# Reading an antibody interface on a thioredoxin family protein

The target, a thioredoxin family protein from Thiotrichaceae: MTQVTFVKKKLENGDWCAKCNDVSARLEKDGTAGFIDRTVVADLADPKSEGIQLAEQYSMDRAPFFVVKDSETNSVEVFDVYFKFKRHMERFAKTA

The starting antibody Fv: VH: QVQLVQSGAEVKKPGSSVKVSCKASGGEGDGSRRSWVRQAPGQGLEWMGGILSMFKVANYAQKFQGRVTITADESSAYMELSSLRSEDTAVYYCATFGIPADEDPEGYWGQGTLVTVSS VL: DIQMTQSPSTLSASVGDRVTITCRASQNVADYLAWYQQKPGKAPNLLIYKTSNAHTGVPSRFSGSGSGTEFTLTISSLQPDDLATYYCQQDVLPHTFGQGTKVEVK

Here is the predicted structure of the unmutated complex.
Amino acid sequence: MTQVTFVKKKLENGDWCAKCNDVSARLEKDGTAGFIDRTVVADLADPKSEGIQLAEQYSMDRAPFFVVKDSETNSVEVFDVYFKFKRHMERFAKTA
Amino acid sequence: QVQLVQSGAEVKKPGSSVKVSCKASGGEGDGSRRSWVRQAPGQGLEWMGGILSMFKVANYAQKFQGRVTITADESSAYMELSSLRSEDTAVYYCATFGIPADEDPEGYWGQGTLVTVSS
Amino acid sequence: DIQMTQSPSTLSASVGDRVTITCRASQNVADYLAWYQQKPGKAPNLLIYKTSNAHTGVPSRFSGSGSGTEFTLTISSLQPDDLATYYCQQDVLPHTFGQGTKVEVK
């Protein structure tokens, strides 16, 4: 089983980061939003938000990012570049 | 290419504090991540802590909790170590590392800052 | 914190020898392991990231392998320029380094 978490950054003023909006729009346009199992927030106003905890766990200092977990192999892949996420998921889907 | 440039060597008395700066220059920027590693004379590398500046969170090795503070601004990171002891004499490095997903992480290190603690 | 244990602490080998350094993590770090080379008087340099990926410009004689808790750095044919201390470092926060392996060239 593969679990895909999409992490978006929320600025202190409540707005999404600009790249987060761009990538979200690309997920919809490309039809890849269906790969996302859950979306979580890295809320700059809340250091304990799940998105920040994930960023700390994987030493990811960019947003948005994707965490792709494979429960059978216990492998984790983390992507901060949309095209790399898309290519990975398309290749993975072909082999599944 | 990004270059990490650290502030100069310092001589400190026991009980005082030191603050070392680390500025990124050249290339596309900061990689946003800064870690601090020290090396006492003749000893190995010891991670002290780091900051994810994009998310404004810092993490510290348990050994340094309560004595170290790591901060950052747009291009620079700072490490402050308080209550200095003679065993804190070391070269202090800043570095960018710990990008688990990237194909070829930058892996840059500053030139090091010697901090000598003596009475 | 995750403890990283390297072996051996020191080794001495001849030019052309195959050299193997091991690193054991106290907990599973998946493939989040890096290897650094530090030549005397210099800052460390990244050699290998994510267990087996060579950093740009690293000679092909350096390779990494392993997973989970046990990792290996191999130098397929030791060169005089490889005189250095080598450190493993796990990339799961909080980061930790192994104690180092000093490689001497006979």

Binder residues are marked heavy or light and numbered sequentially along each chain; all other residues belong to the target. Every structure and outcome here is a model's prediction, untested by experiment.

The site centers on a target helix bearing Ile52, Ala55, Glu56 and Tyr58, and the following loop from Ser59 to Ala63. The heavy chain's CDR-H1 and CDR-H2 loops meet this stretch, CDR-H3 reaches Lys84, and the light chain touches the helix and a strand at Val76 and Glu77. Each mutant is made from the best design so far, the incumbent, and compared with it.

## The heavy chain at Asp61

Suppose heavy R33Y and L52I were present. Would the antibody become a poorer binder? Yes, it is predicted to be far poorer. In CDR-H1, heavy Arg33 hydrogen-bonds to Ser59's backbone and, through its own backbone, to Asp61. In CDR-H2, heavy Leu52 rests against Ala55, Glu56, Ser59 and Asp61. The mutant cannot be placed reliably, so either the aromatic ring or isoleucine's earlier branching could be responsible.

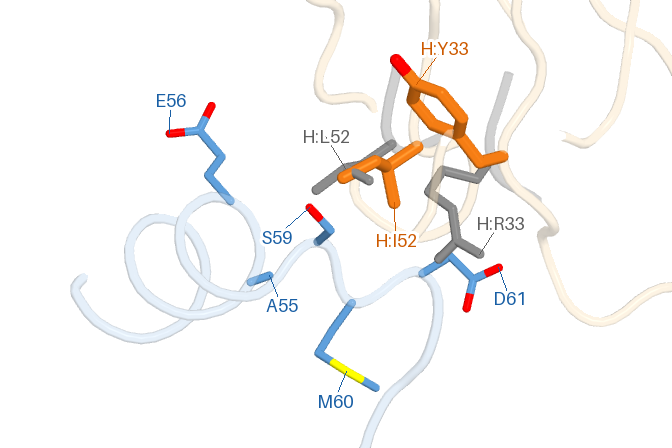
Heavy R33Y and L52I near Ser59 and Asp61, with old side chains gray, new ones orange and target residues blue. Throughout, dashed lines are the polar contacts of just the one model drawn; the description keeps to bonds found in a majority of the models.

Would heavy L52I, M54L and G98D be a gain or a loss for binding? A large predicted loss. Heavy Met54 lies against Lys9, Asp61 and Arg62, while heavy Gly98 in CDR-H3 only grazes Ser59. Again no trustworthy arrangement emerges. The shared L52I is a suspect, though a charged side chain replacing glycine could also disturb the fit.

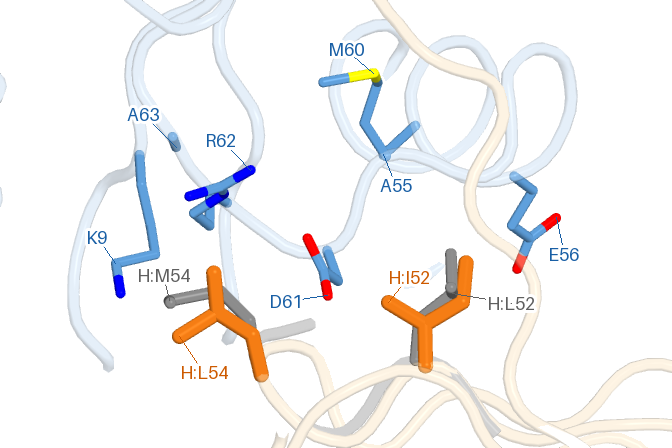
Heavy L52I and M54L near Lys9, Ala55 and Asp61.

## The light chain and the tip of CDR-H2

Would the antibody bind better or worse after light Y32E and L93F? Worse, the model predicts. Light Tyr32 in CDR-L1 leans on Tyr58 and hydrogen-bonds to Val76's backbone, whereas glutamate keeps no lasting contact. Light Phe93 in CDR-L3 meets Glu56 just as leucine does. Losing tyrosine may matter, and a new contact between heavy Pro100 and Val78 does not compensate.

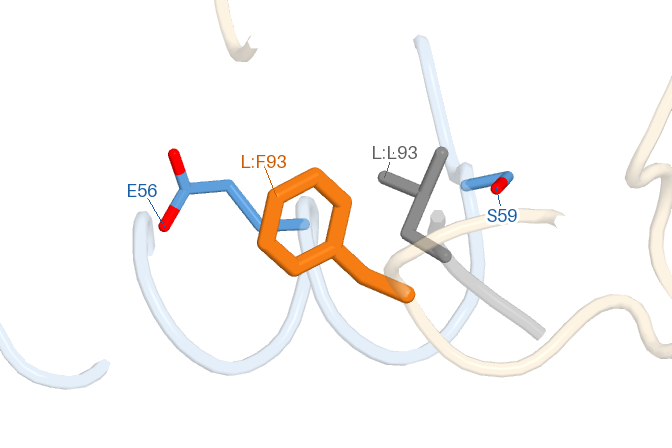
Light L93F beside Glu56 and Ser59.

If heavy M54L and light D31N were made, would you call the result a stronger or weaker binder? Stronger, by prediction, and it becomes the incumbent. Heavy Leu54 gives up Lys9 but still touches Asp61 and Arg62 and keeps the backbone bond to Asp61. Light Asp31 has no stable partner, but asparagine contacts Ser75 and hydrogen-bonds to Val76's backbone. An amide can donate a hydrogen bond where a carboxylate cannot, which may explain a gain despite heavy Glu103 losing its salt bridge to Lys84.

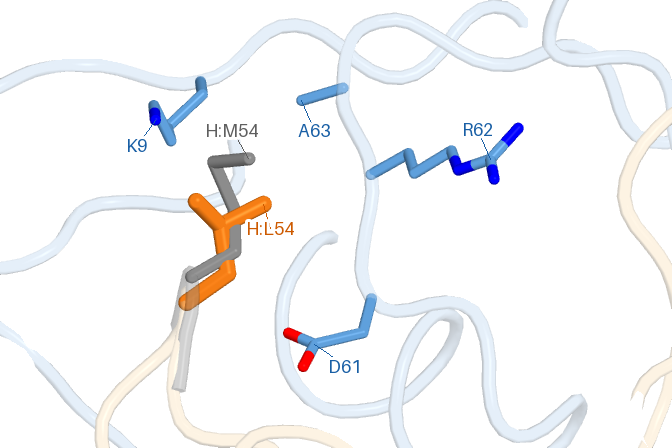
Heavy M54L among Lys9, Asp61 and Arg62.

## The heavy loops along the helix and its surroundings

Is the heavy S32N and L52P mutant a stronger binder than the incumbent? No, it is predicted to be much weaker, with no dependable binding geometry. Heavy Ser32 now only brushes Asp61, so heavy Leu52 has more to lose. Proline shortens its reach and constrains the backbone, plausibly distorting CDR-H2.

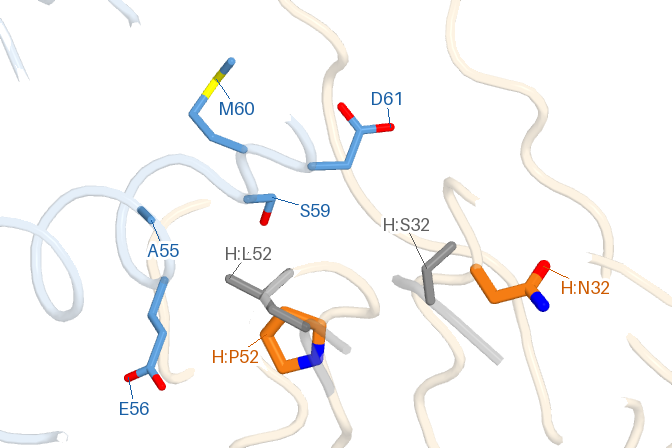
Heavy S32N and L52P near Ala55, Ser59 and Asp61.

Suppose heavy R33N, K56P and N59M were present. Would binding suffer? Yes, severely, in the model. The original residues all make polar links: heavy Arg33 to Ser59 and Asp61, heavy Lys56 to Glu12 through a salt bridge, and heavy Asn59 to Glu56. Proline cannot supply the charge, nor methionine the amide, but without a credible complex the blame cannot be divided.

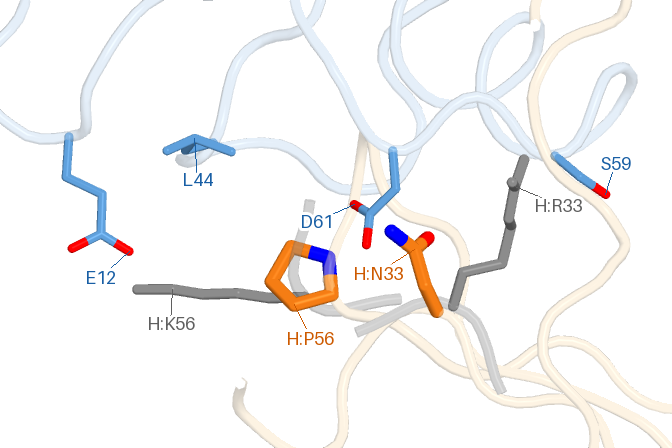
Heavy R33N and K56P near Glu12, Ser59 and Asp61, with the mutant laid onto the earlier design's pose.

Would heavy S32A and D102N be a gain or a loss? Neither, as predicted binding hardly changes, and the incumbent stays. Heavy Ala32 brushes Asp61 as serine does. Heavy Asp102 in CDR-H3 hydrogen-bonds with Val81 and Lys84 but sits near the like-charged Asp80; asparagine merely skims Lys84. Relief from repulsion may offset the lost bonds, and light Leu93 also picks up Gln57.

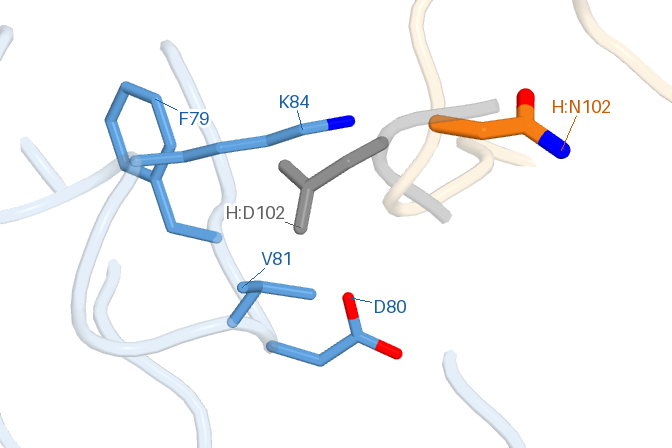
Heavy D102N near Asp80, Val81 and Lys84.

Would the antibody bind better or worse after heavy S32G and L52V? Far worse, according to the model, which finds no convincing placement. Valine is hydrophobic but shorter than leucine and may not span the surface from Ala55 to Asp61. Since heavy position 32 tolerates alanine, L52V is the likelier cause, although glycine could loosen CDR-H1.

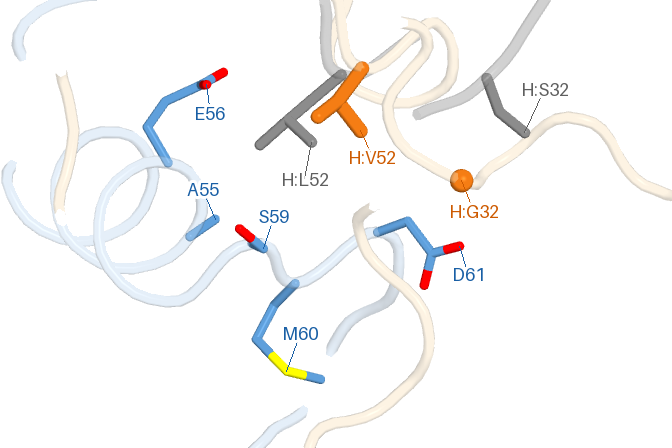
Heavy S32G and L52V near Ala55, Glu56 and Asp61.

If heavy L52G and light D91G were made, would you expect a stronger or weaker binder? Much weaker is the prediction, and the binding geometry is unresolved. Light Asp91 in CDR-L3 scarcely reaches Gln57, while heavy L52G removes a well-seated side chain entirely. The resulting gap seems the more probable problem.

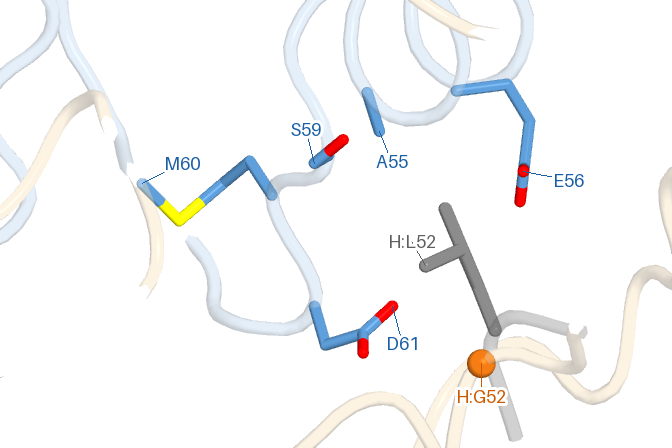
Heavy L52G beside Ala55, Glu56, Ser59 and Asp61.

Is the heavy V57L, N59P and P100A mutant stronger than the incumbent? No, it is computed to be weaker. Heavy Leu57 adds Ala55 to valine's contacts with Ile52 and Glu56, and heavy Ala100 gains Tyr58 and Val78 where proline has no steady partner. However, heavy Pro59 loses the hydrogen bond to Glu56, and heavy Leu52 parts from Ala55 and Glu56. The new contacts may thus come at the expense of more useful ones.

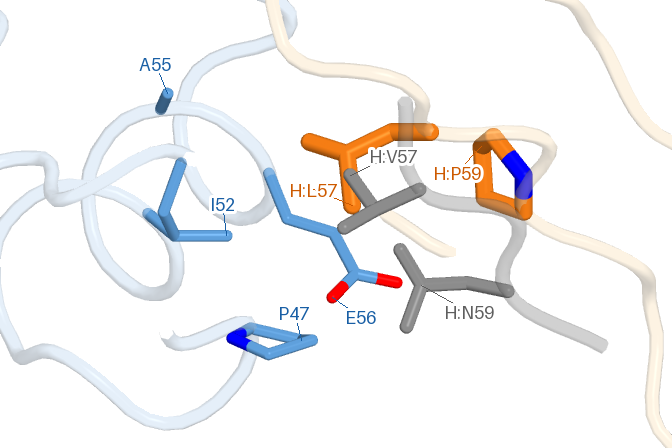
Heavy V57L and N59P near Ile52, Ala55 and Glu56.

Suppose heavy L52Y and P100D were present. Would this be a poorer binder? Yes, far poorer by prediction, with no reliable docking. Heavy Pro100 has no steady contact to lose, though aspartate adds charge and frees the backbone. Tyrosine may be too bulky for heavy Leu52's seat. With smaller and differently branched replacements also faring badly, shape seems to matter here.

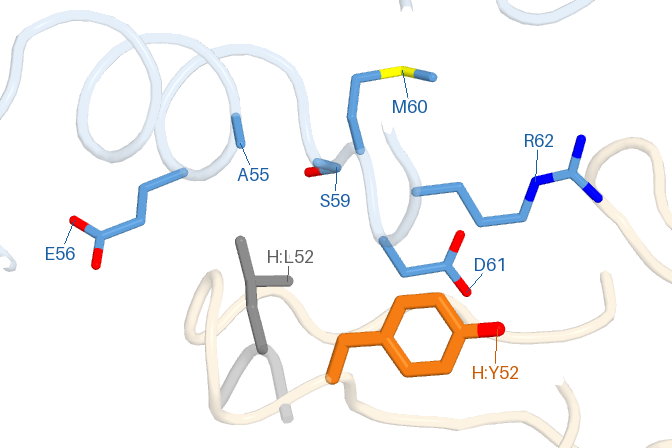
Heavy L52Y near Ala55, Met60 and Asp61.

Would heavy V57T and D102T with light Y32S be a gain or a loss? Neither; the predicted result is comparable, and the incumbent stays. Heavy Thr57 keeps valine's contacts and adds a hydrogen bond to Glu56. Heavy Thr102 and light Ser32 disengage, and heavy residues 52 to 54 lose contacts with Asp61, while light Lys50 gains a bond to Val76's backbone. These changes may balance out. Light Tyr32 is evidently replaceable here, so the earlier Y32E and L93F setback may reflect the added charge or the phenylalanine.

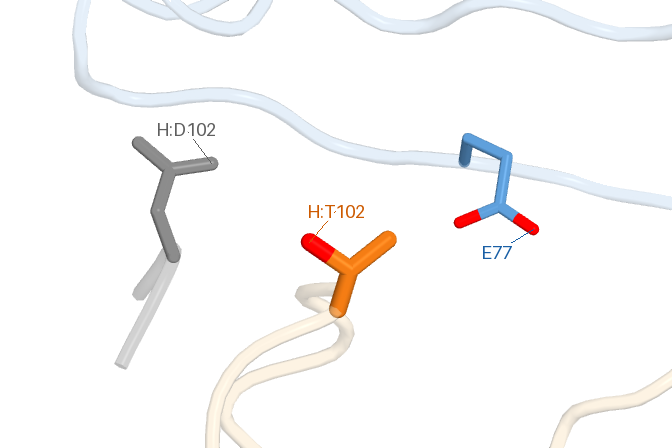
Heavy D102T near Glu77, with the old binder laid onto the new pose.

## The CDR-H2 pocket and neighboring loops

Would the antibody bind better or worse after heavy L54R and light L93G? Better, the model predicts, and both mutations enter the incumbent. Heavy Arg54 lies against the acidic Asp61, though it lacks leucine's backbone bond and approaches the like-charged Arg62. Light Gly93 trades leucine's contact with Glu56 for a backbone-to-backbone hydrogen bond with Gln57, perhaps because glycine allows a closer approach. Heavy Phe55 gains Met60, while heavy Asn59 lets go of Glu56. Neither mutation can claim the improvement alone.

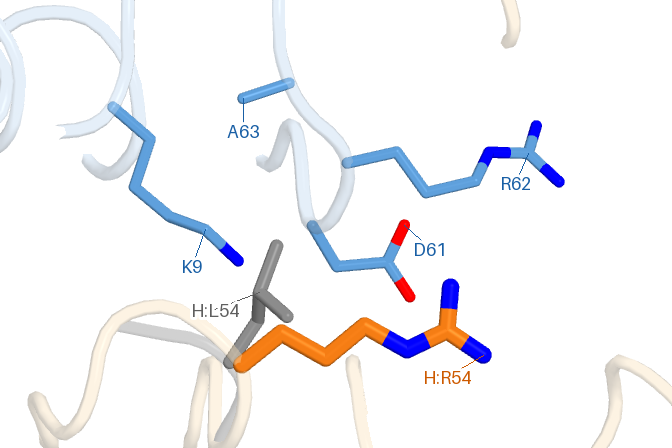
Heavy L54R among Lys9, Asp61 and Arg62.

If heavy F55L and D102L were made, would you call the result stronger or weaker? Much weaker, as modelled. Heavy Phe55 fills a pocket lined by Lys9, Ala42, Ile52, Ala55 and Met60 through Ala63; leucine reaches only Ile52 and Asp61. Heavy Leu102 also forfeits aspartate's salt bridge with Lys84 and just grazes Arg62. Since other replacements at heavy 102 are tolerated, the underfilled pocket is the likelier explanation.

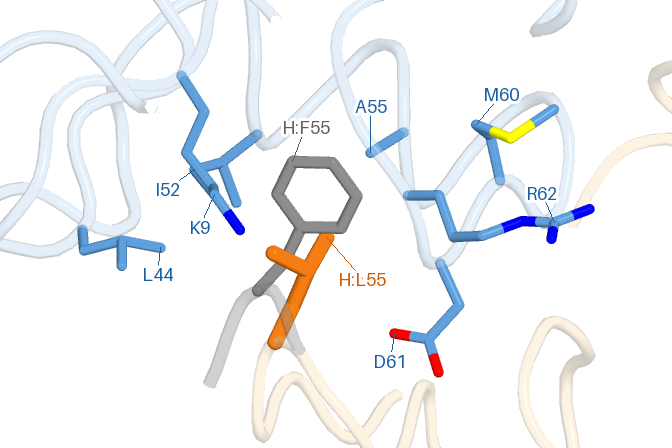
Heavy F55L among Lys9, Ile52, Met60 and Asp61.

Is the mutant with heavy R33N, heavy V57S and light V92L stronger than the incumbent? Yes, it is predicted to be stronger, and it takes over. Heavy Asn33 keeps arginine's contact with Asp61 and restores a hydrogen bond to Ser59's backbone. Heavy Ser57 gives up Pro47 and Ile52 but offers its hydroxyl to Glu56. Light Leu92 meets Tyr58 where valine meets Gln57, and heavy Phe55 reaches Phe65. Short hydrogen-bond donors seem to suit this polar rim. R33N's success here also shifts suspicion for its earlier showing toward heavy K56P or N59M.

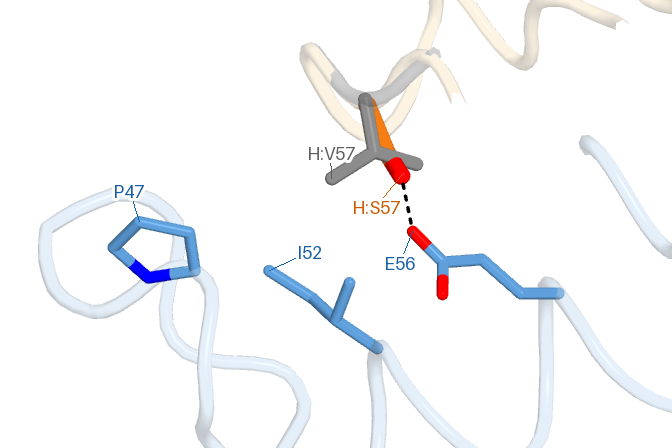
Heavy V57S near Pro47, Ile52 and Glu56.

Suppose heavy R54A and F55W were present. Would binding be poorer? Yes, much poorer, the model suggests. Heavy Arg54 now forms a salt bridge with Asp61 and backbone bonds with Lys9 and Asp61; alanine only touches Asp61. Heavy Trp55 gains Leu44, Ile52 and a hydrogen bond to Met60's backbone, but loses Asp61, Arg62 and Phe65. Heavy Asn33 and Leu52 shed contacts too, so the larger ring may displace its neighbors, compounding the lost charge.

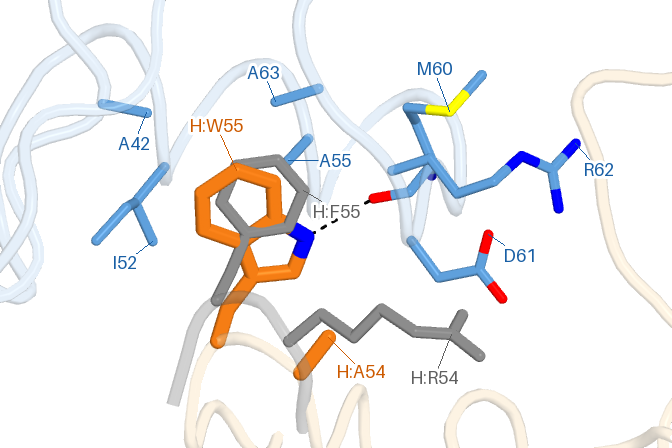
Heavy R54A and F55W near Ala42, Met60 and Asp61.

Would heavy L52I, F55V and D102G be a gain or a loss? A large predicted loss, with no believable complex. Heavy Asp102 by now only skims Phe79, Lys84, Arg87 and Arg91. The damage more plausibly comes from reshaping heavy Leu52 and shrinking heavy Phe55, which together cover much of the helix and loop.

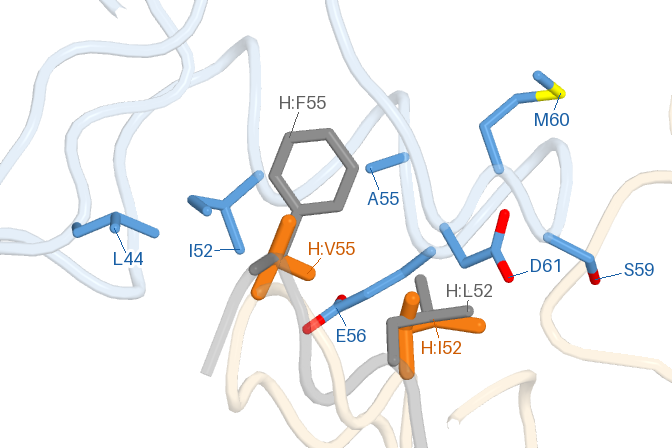
Heavy L52I and F55V near Ile52, Ala55 and Asp61.

## What this target wants

The best design carries heavy R33N, M54R and V57S with light D31N, V92L and L93G. It has a confidently modelled interface and is predicted to bind far better than the start.

Its sequence: VH: QVQLVQSGAEVKKPGSSVKVSCKASGGEGDGSNRSWVRQAPGQGLEWMGGILSRFKSANYAQKFQGRVTITADESSAYMELSSLRSEDTAVYYCATFGIPADEDPEGYWGQGTLVTVSS VL: DIQMTQSPSTLSASVGDRVTITCRASQNVANYLAWYQQKPGKAPNLLIYKTSNAHTGVPSRFSGSGSGTEFTLTISSLQPDDLATYYCQQDLGPHTFGQGTKVEVK

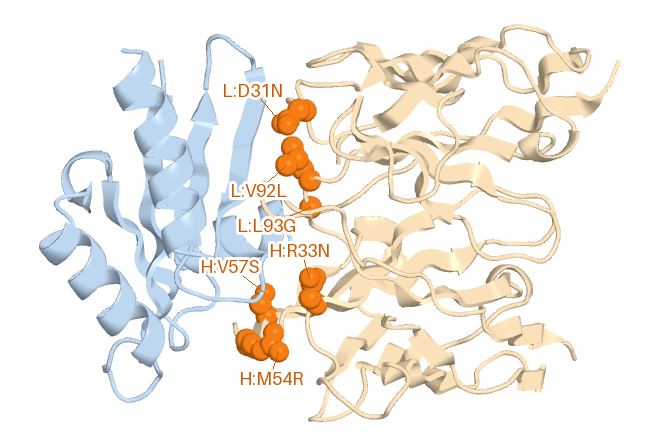
The final complex, with the target pale blue, the binder pale orange and side chains that differ from the start as orange spheres.

The predictions favor a hydrophobic core of heavy Leu52 across the helix and loop and heavy Phe55 in the adjacent pocket. Every mutant altering either fares far worse, although each carries other mutations too.

Around that core, they favor positive side chains facing acids: heavy Arg54 at Asp61, heavy Lys56 at Glu12 and light Lys50 at Glu77. Small donors suit heavy 33, heavy 57 and light 31, which reach Ser59's backbone, Glu56 and Val76's backbone respectively. At the helix end, the favored pair is light Leu92 against Tyr58 and light Gly93 against Gln57's backbone. Heavy 102 appears more forgiving.

The predictions argue against resizing or rebranching the two core residues, introducing proline into CDR-H2, and adding peripheral contacts at the cost of the core's fit.